# Side-chain substitutions in a nanobody designed against a RidA family protein

The target, a RidA family protein from Bradyrhizobium: MSRSVHVPVGIFDSLRYGFAQVATVPTPFGDVVYVSGQVAWDVEQNVVGAGDIGRQLSKSLENLSVALASVGAKLDQVGALRLYIKQSHLHEGKAISSALKAAFGDNPPCTTWIGVPSLARDEFLIEVEPSAVFLARNG

The starting nanobody (VHH): EVQLVESGGGLVQAGESLRLSCAASGSSAPIILMGWYRQPPGKQREGVAAIWSDGTISYAESVKGRFAISKANAKNTVYLQMNSLRPEDTAVYYCKVTILLDFYWGQGTQVTVSS

A model of the two together, with the target as the first chain:
């Protein structure tokens, strides 16, 4: 089964940079959904929430929600999130936890928090990678 | 529960214009994105245009320069102005609303462009 690439409206079109925002791989029981890591920028690649990791996490989750919705998946169907955190801001766990609580309330996904030296732009403080996203076949 | 009411579809000739509207009601959570998808006959649904709550806009490449999306914040209403219509724009157009944890589709409105 080959993967299908999807081009959502509402987040930037990544194909000219050589990667997909969303891909699905069919199985007999539904689709496995892959989404590229999301960061705090708009469709014109303007950074949102410079210097504010909590605001950046919230924007990244909004971008993730839009990407998932393009293939009929919901953010609360994500089993796990990997959080890649710029080393300079690893100490900001309170801001990260507050943003996760605001987004998910009492039904959060599993998370892994990983410190990295830098992300693709200097202004990015956090990147969110979803995993364990399955879209059951509906007929 | 979010409810979406779409209007403005119809039959037009190539080169003419139509304006679609979609009014959203009943959302207890902030709407983050409103937009339009379309399903051409015999094809998969595809994205057309979207507008974020902060006014940031995105278009599919095939409609850039011909379609314009806008919104009326006070009414939770999104509009799609479709100019220079072509037969390949023929589709059922669906309003879509995204909140952080969920999304909702309208019932769809038919747009038919004859040559």
């Amino acid at each position: 089964m080959s993967r299908s690439v999807h081009v959502p409206v509402g987040i930037f079109d990544s194909l000219r940079y050589g990667f997909a925002q969303v891909a699905t791989v069919p199985t007999p029981f539904g689709d496995v959904v892959y989404v590229s890591g999301q960061v705090a920028w708009d469709v014109e690649q303007n950074v949102v929430g410079a210097g504010d990791i909590g605001r950046q996490l919230s924007k990244s989750l909004e971008n993730l929600s839009v990407a998932l919705a393009s293939v009929g998946a919901k953010l609360d169907q994500v089993g796990a999130l990997r959080l890649y955190i710029k080393q300079s801001h690893l100490h900001e766990g309170k801001a990260i936890s507050s943003a996760l609580k605001a987004a998910f309330g009492d039904n959060p996904p599993c998370t892994t928090w990983i410190g990295v030296p830098s992300l693709a732009r200097d202004e990015f403080l956090i990147e969110v990678e979803p995993s364990a996203v399955f879209l059951a076949r509906n007929g | 529960e979010v409810q979406l009411v779409e209007s403005g579809g119809g039959l037009v000739q190539a080169g003419e214009s139509l304006r679609l509207s979609c009014a959203a009601s009943g959302s207890s959570a902030p709407i983050i994105l409103m937009g339009w998808y379309r399903q051409p006959p015999g094809k998969q649904r595809e994205g057309v245009a979207a507008i974020w709550s902060d006014g940031t806009i995105s278009y599919a490449e095939s409609v850039k320069g011909r379609f314009a999306i806008s919104k009326a914040n006070a009414k939770n209403t999104v509009y799609l102005q479709m100019n220079s219509l072509r037969p390949e724009d023929t589709a059922v157009y669906y309003c879509k609303v995204t909140i952080l944890l969920d999304f909702y589709w309208g019932q769809g409105t038919q747009v038919t462009v004859s040559s």

Residues are numbered sequentially along each chain, not by an antibody scheme. Every structure and effect on binding described here was computed rather than measured.

The site combined a helical surface of the target, including E62, S65, V66, A69 and L75, with loops carrying V9, G10, D42, V43 and G72 to K74. The nanobody's CDR1 lay against the helical surface, CDR2 reached the loops around G10 and D42, and CDR3 covered much of the stretch from L61 to L75. Each variant was made from, and compared with, the parent sequence, meaning the leading design at that point.

## 1. L33V + F103Y

Predicted binding was weaker with L33V + F103Y, and both were dropped. In CDR1, the shorter valine still touched target V66 but no longer reached G10. In CDR3, tyrosine gained a hydrogen bond to the backbone of target G72 while losing contact with A73. Binder L101 also lost contact with target F104. The lost packing may have outweighed the new bond.

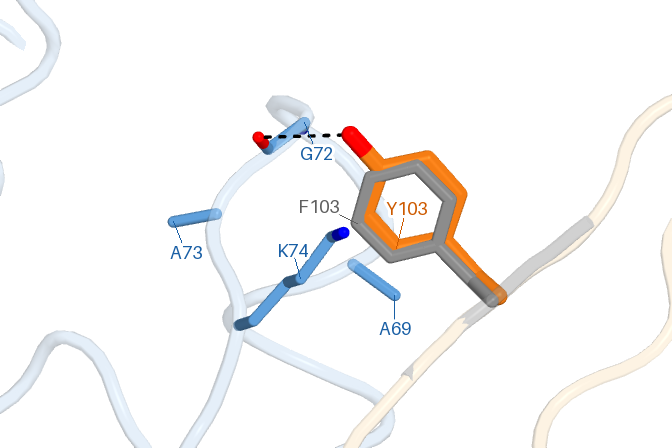
F103Y beside target A69, G72, A73 and K74, with the old side chain gray, the new one orange and target residues blue. Here and below, any dashes link polar atoms that lie close in one sampled model; some don't hold up in repeat predictions, and the text doesn't count them.

## 2. A50I + L100H

A50I + L100H was predicted to destabilize the complex greatly, and no reliable binding geometry emerged. In the parent sequence, A50 of CDR2 rested against target V9, while L100 of CDR3 nestled among target L61, E62, L75 and A103. Isoleucine may have crowded the first spot, and polar histidine may have suited the largely hydrophobic second one poorly.

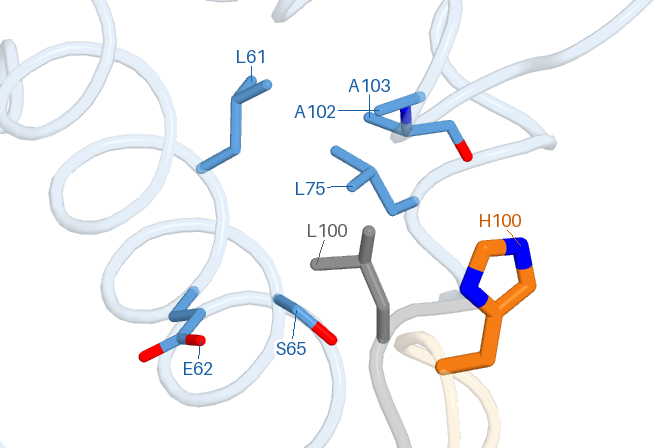
L100H overlaid on the parent's pose, with target L61, E62, S65, L75 and A103.

## 3. I32T + T56R

The I32T + T56R variant was expected to be a much weaker binder and could not be placed with confidence. I32 of CDR1 had leaned on target E62, and T56 of CDR2 on D42. Threonine offers less nonpolar surface than isoleucine. Arginine could in principle pair with D42, but opposite charges help only when the geometry lets them meet.

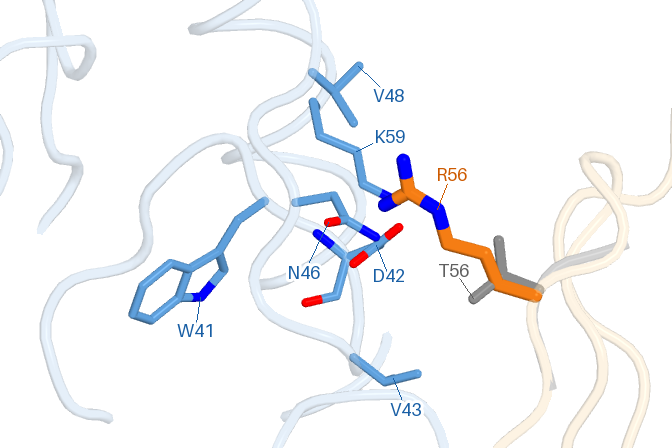
T56R overlaid on the parent's pose, near target W41, D42, V43 and K59.

## 4. A50Q + I57Y

With A50Q + I57Y, predicted binding was far weaker and the docking uncertain. Both substitutions enlarged CDR2 residues. I57 had only grazed target V43, so the likelier problem was a long, polar glutamine replacing the small alanine against target V9.

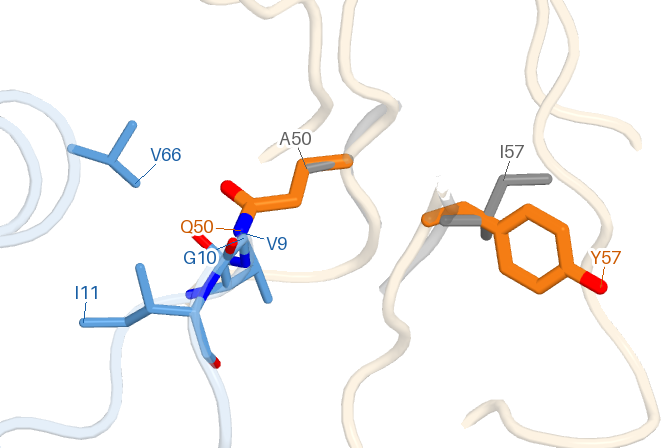
A50Q + I57Y overlaid on the parent's pose, with target V9, G10, I11 and V66.

## 5. T56V + F103I

T56V + F103I was predicted to be severely damaging, leaving no dependable model of the complex. Valine roughly preserves the shape of the threonine beside target D42. Isoleucine, however, lacks the flat ring that F103 had spread across target A69, G72, A73 and K74, making it the more plausible cause.

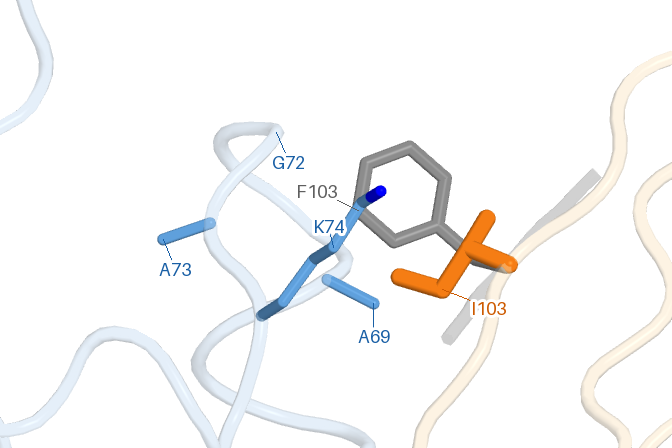
F103I overlaid on the parent's pose, against target A69, G72, A73 and K74.

## 6. S58Y + D102E

Predicted binding became much weaker with S58Y + D102E, and the nanobody's position was unresolved. S58 of CDR2 had hydrogen-bonded to the backbone of target G10 and touched V43, an arrangement that bulky tyrosine could hardly copy. D102 of CDR3 had formed a salt bridge with target K74. Glutamate keeps that charge but holds it farther out.

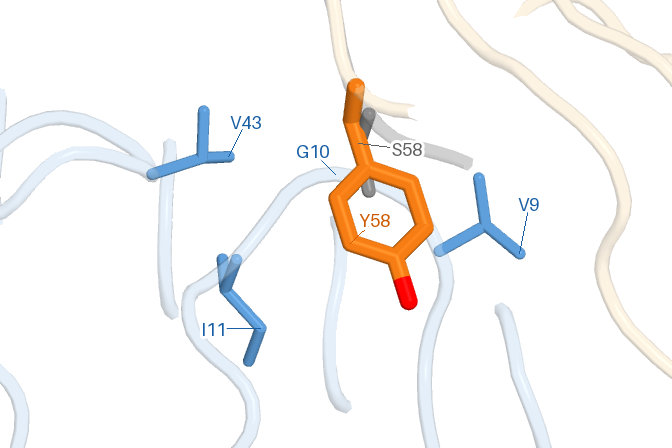
S58Y near target V9, G10, I11 and V43.

## 7. S28K + F103Y

S28K + F103Y was predicted to stabilize the complex, and this variant became the parent sequence. Position 28 in CDR1 made no lasting target contact as either serine or lysine. Y103 again gave up target A73, stayed against A69, G72 and K74, and hydrogen-bonded to the G72 backbone.

That bond is the most visible explanation, since tyrosine adds a hydroxyl while preserving the ring, although K28 may have contributed indirectly. In hindsight, L33V was the likelier liability in variant 1.

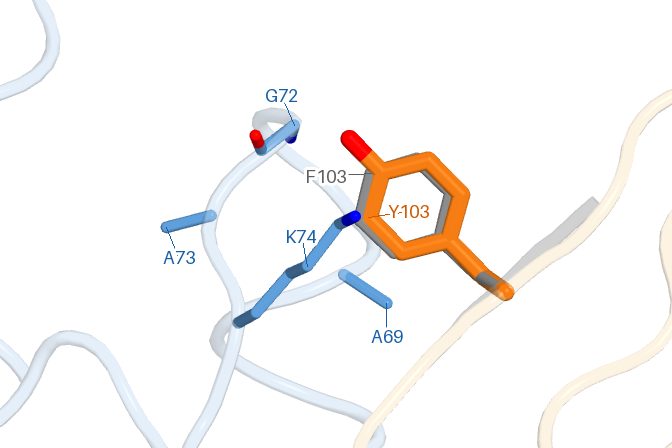
F103Y alongside target A69, G72, A73 and K74.

## 8. D102M + Y103H

D102M + Y103H was expected to give a far weaker binder, and its placement was unreliable. Uncharged methionine could not replace the salt bridge to target K74. Histidine is aromatic but shorter than tyrosine, and probably could not both cover target A69 and reach the G72 backbone.

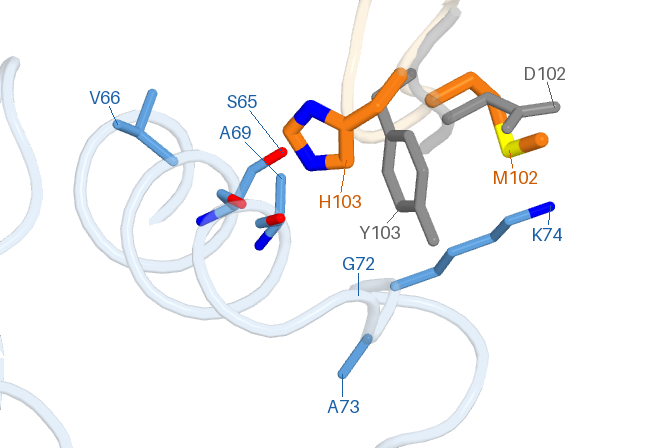
D102M + Y103H overlaid on the parent's pose, with target S65, A69, G72 and K74.

## 9. S58N + Y103F

The S58N + Y103F pair was predicted to be highly damaging and yielded no trustworthy pose. Restoring phenylalanine removed the hydroxyl that bonded to target G72, but the starting design had docked with that residue. Suspicion therefore fell on asparagine, which can form hydrogen bonds but may have been too large for serine's place beside target G10.

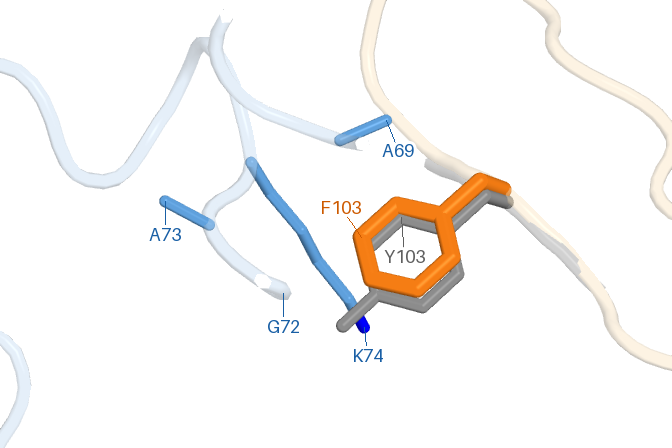
Y103F beside target A69, G72, A73 and K74.

## 10. I57R + Y103R

For I57R + Y103R, predicted binding was much weaker, with no settled orientation on the target. I57 had little contact to lose, only brushing target V43. At position 103, arginine replaced a well-seated ring with a flexible chain and brought positive charge near target K74, probably the costlier change.

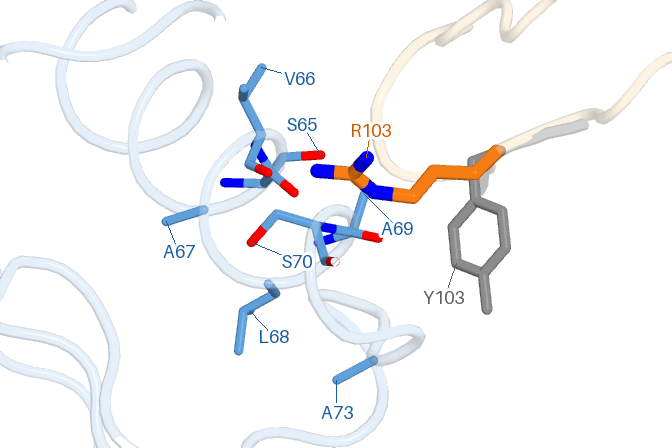
Y103R overlaid on the parent's pose, near target S65, V66, A69, S70 and A73.

## 11. T56I + I99T

The T56I + I99T variant was expected to be a stronger binder and became the new parent sequence. I56 lay against target D42, as threonine had. T99 in CDR3 kept the hydrogen bond to target S65, which came from the binder's backbone and so needed no particular side chain. The unchanged contacts did not explain the gain, and neither substitution could be credited alone.

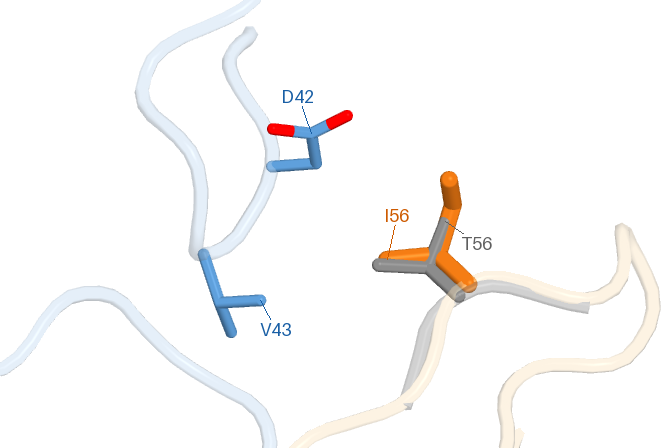
T56I next to target D42 and V43.

## 12. S58T + Y103R

S58T + Y103R was predicted to destabilize the complex severely, and the model gave no firm placement. Threonine retains a hydroxyl, but its extra methyl may have crowded the space between target G10 and V43. Arginine again removed the ring lying over target A69 and G72, so the effect of threonine itself remained unclear.

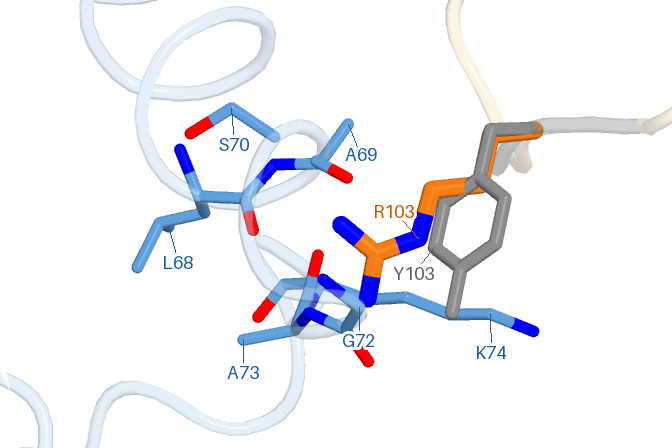
Y103R overlaid on the parent's pose, with target A69, G72, A73 and K74.

## 13. I32W + S58I

Predicted binding was far weaker for I32W + S58I, whose docking was also in doubt. Tryptophan added considerable bulk where I32 had met target E62. Isoleucine at 58 was larger than serine and had no hydroxyl to offer the backbone of target G10.

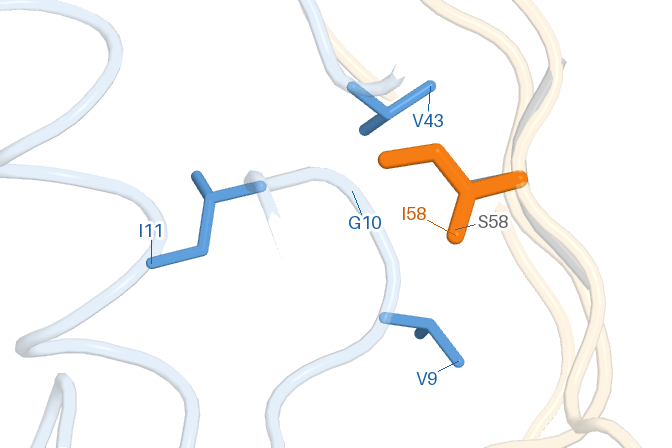
S58I overlaid on the parent's pose, near target V9, G10, I11 and V43.

## 14. L100Q + D102T

L100Q + D102T was predicted to be very damaging. Q100 gained hydrogen bonds to target S65 and the L61 backbone and still touched L75, but lost leucine's packing against L61, E62 and A103. T102 exchanged the salt bridge with target K74 for a hydrogen bond, and binder T99 lost its backbone bond to S65. New hydrogen bonds apparently could not repay the loss of hydrophobic burial and charge pairing, perhaps because polar groups must first shed water to form them.

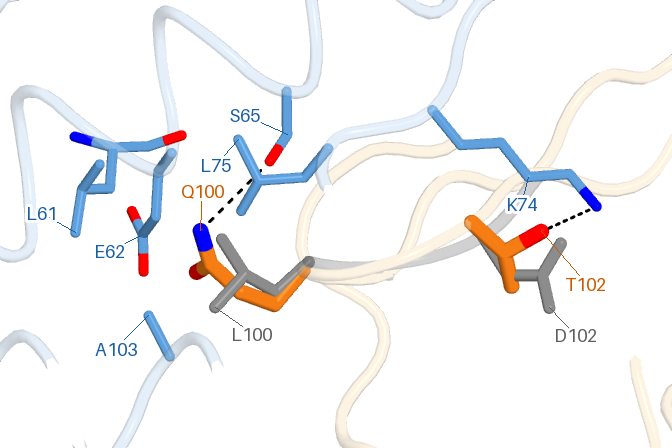
L100Q + D102T among target L61, E62, S65, K74, L75 and A103.

## 15. A50T + L100T

A much weaker binder was expected from A50T + L100T. The short T100 only skimmed target S65 and L75, largely vacating leucine's niche. T50 kept contact with target V9 and gained a hydrogen bond to the G10 backbone, but its neighbors suffered. Binder S58 lost its own G10 bond and its V43 contact, and framework Y37 lost V9. Even modest growth at position 50 seemed to disturb the surrounding fit.

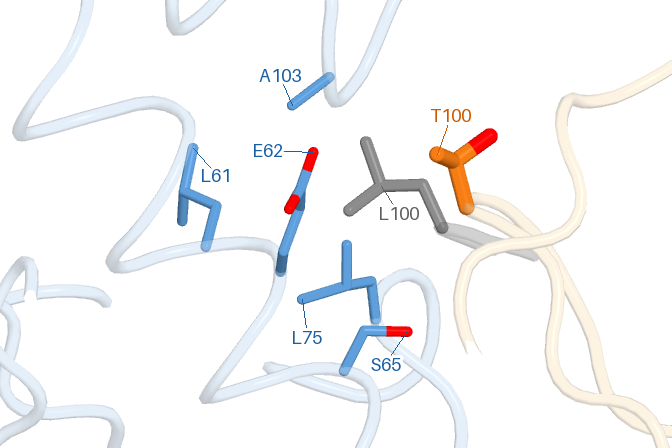
L100T with target L61, E62, S65, L75 and A103.

## 16. I57K + L101G

I57K + L101G was predicted to be tolerated, with essentially no change in binding, so the parent sequence was retained. K57 grazed target V43 just as isoleucine had. In CDR3, G101 gave up leucine's contact with target L75 and only brushed S65 and K74, while binder L100 lost contact with L61. Unless the substitutions offset each other, neither original side chain contributed much.

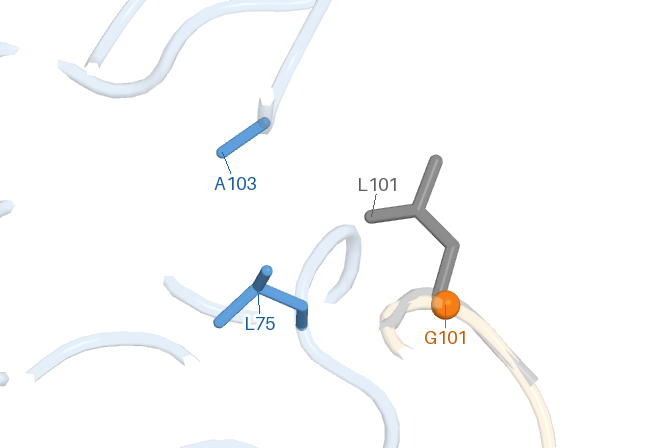
L101G near target L75 and A103.

## 17. W52Y + L100Y

With W52Y + L100Y, predicted binding was much weaker and no credible arrangement was found. W52 of CDR2 had spanned target G10, E62 and V66 while hydrogen-bonding to the G10 backbone. Tyrosine has a smaller ring system and a differently placed donor. At position 100, it was probably too long and rigid for the space that leucine filled.

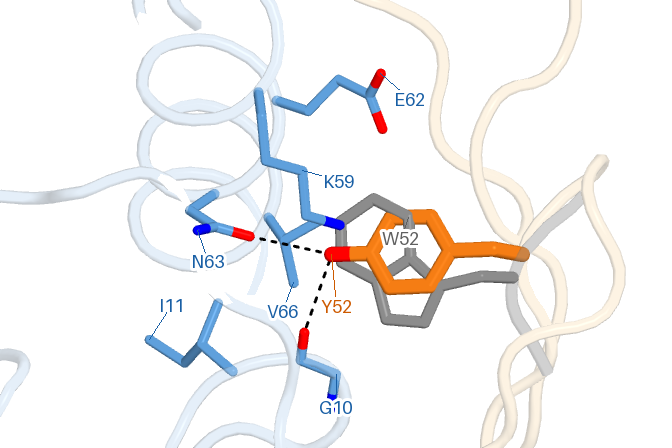
W52Y near target G10, I11, K59, E62, N63 and V66.

## The final design and what the target wants

The best design was variant 11, carrying S28K + T56I + I99T + F103Y. It was expected to be a far stronger binder than the starting nanobody, and its interface was modelled with confidence.

Its sequence: EVQLVESGGGLVQAGESLRLSCAASGSKAPIILMGWYRQPPGKQREGVAAIWSDGIISYAESVKGRFAISKANAKNTVYLQMNSLRPEDTAVYYCKVTTLLDYYWGQGTQVTVSS

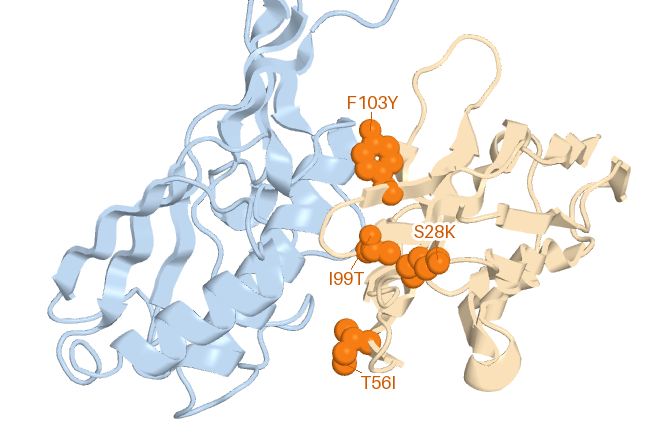
The whole final complex, with the target pale blue, the binder pale orange and side chains that differ from the start as orange spheres.

Because substitutions came in pairs, preferences at single positions remain inferences. In CDR3, the predictions favored leucine at 100 to fill the niche by target L61, L75 and A103, aspartate at 102 to pair with target K74, and tyrosine at 103 to cover target A69 and bond to the G72 backbone. Binder K96 and the backbone of T99, bonded to target A69 and S65 respectively, completed that side.

Around target V9 and G10, the predictions favored small residues, alanine at 50 and serine at 58, together with the broad ring and hydrogen-bond donor of W52. Medium-sized aliphatic residues suited positions 32, 33 and 56, against target E62, V66 and D42. Binder positions 57 and 101 appeared more forgiving.

The predictions argued against enlarging positions 50 or 58, putting polar or bulky aromatic residues at 100, altering the aspartate at 102, and removing the six-membered ring at 103. They favored an added hydrogen bond where the surrounding fit was largely preserved, but not where packing was sacrificed for it.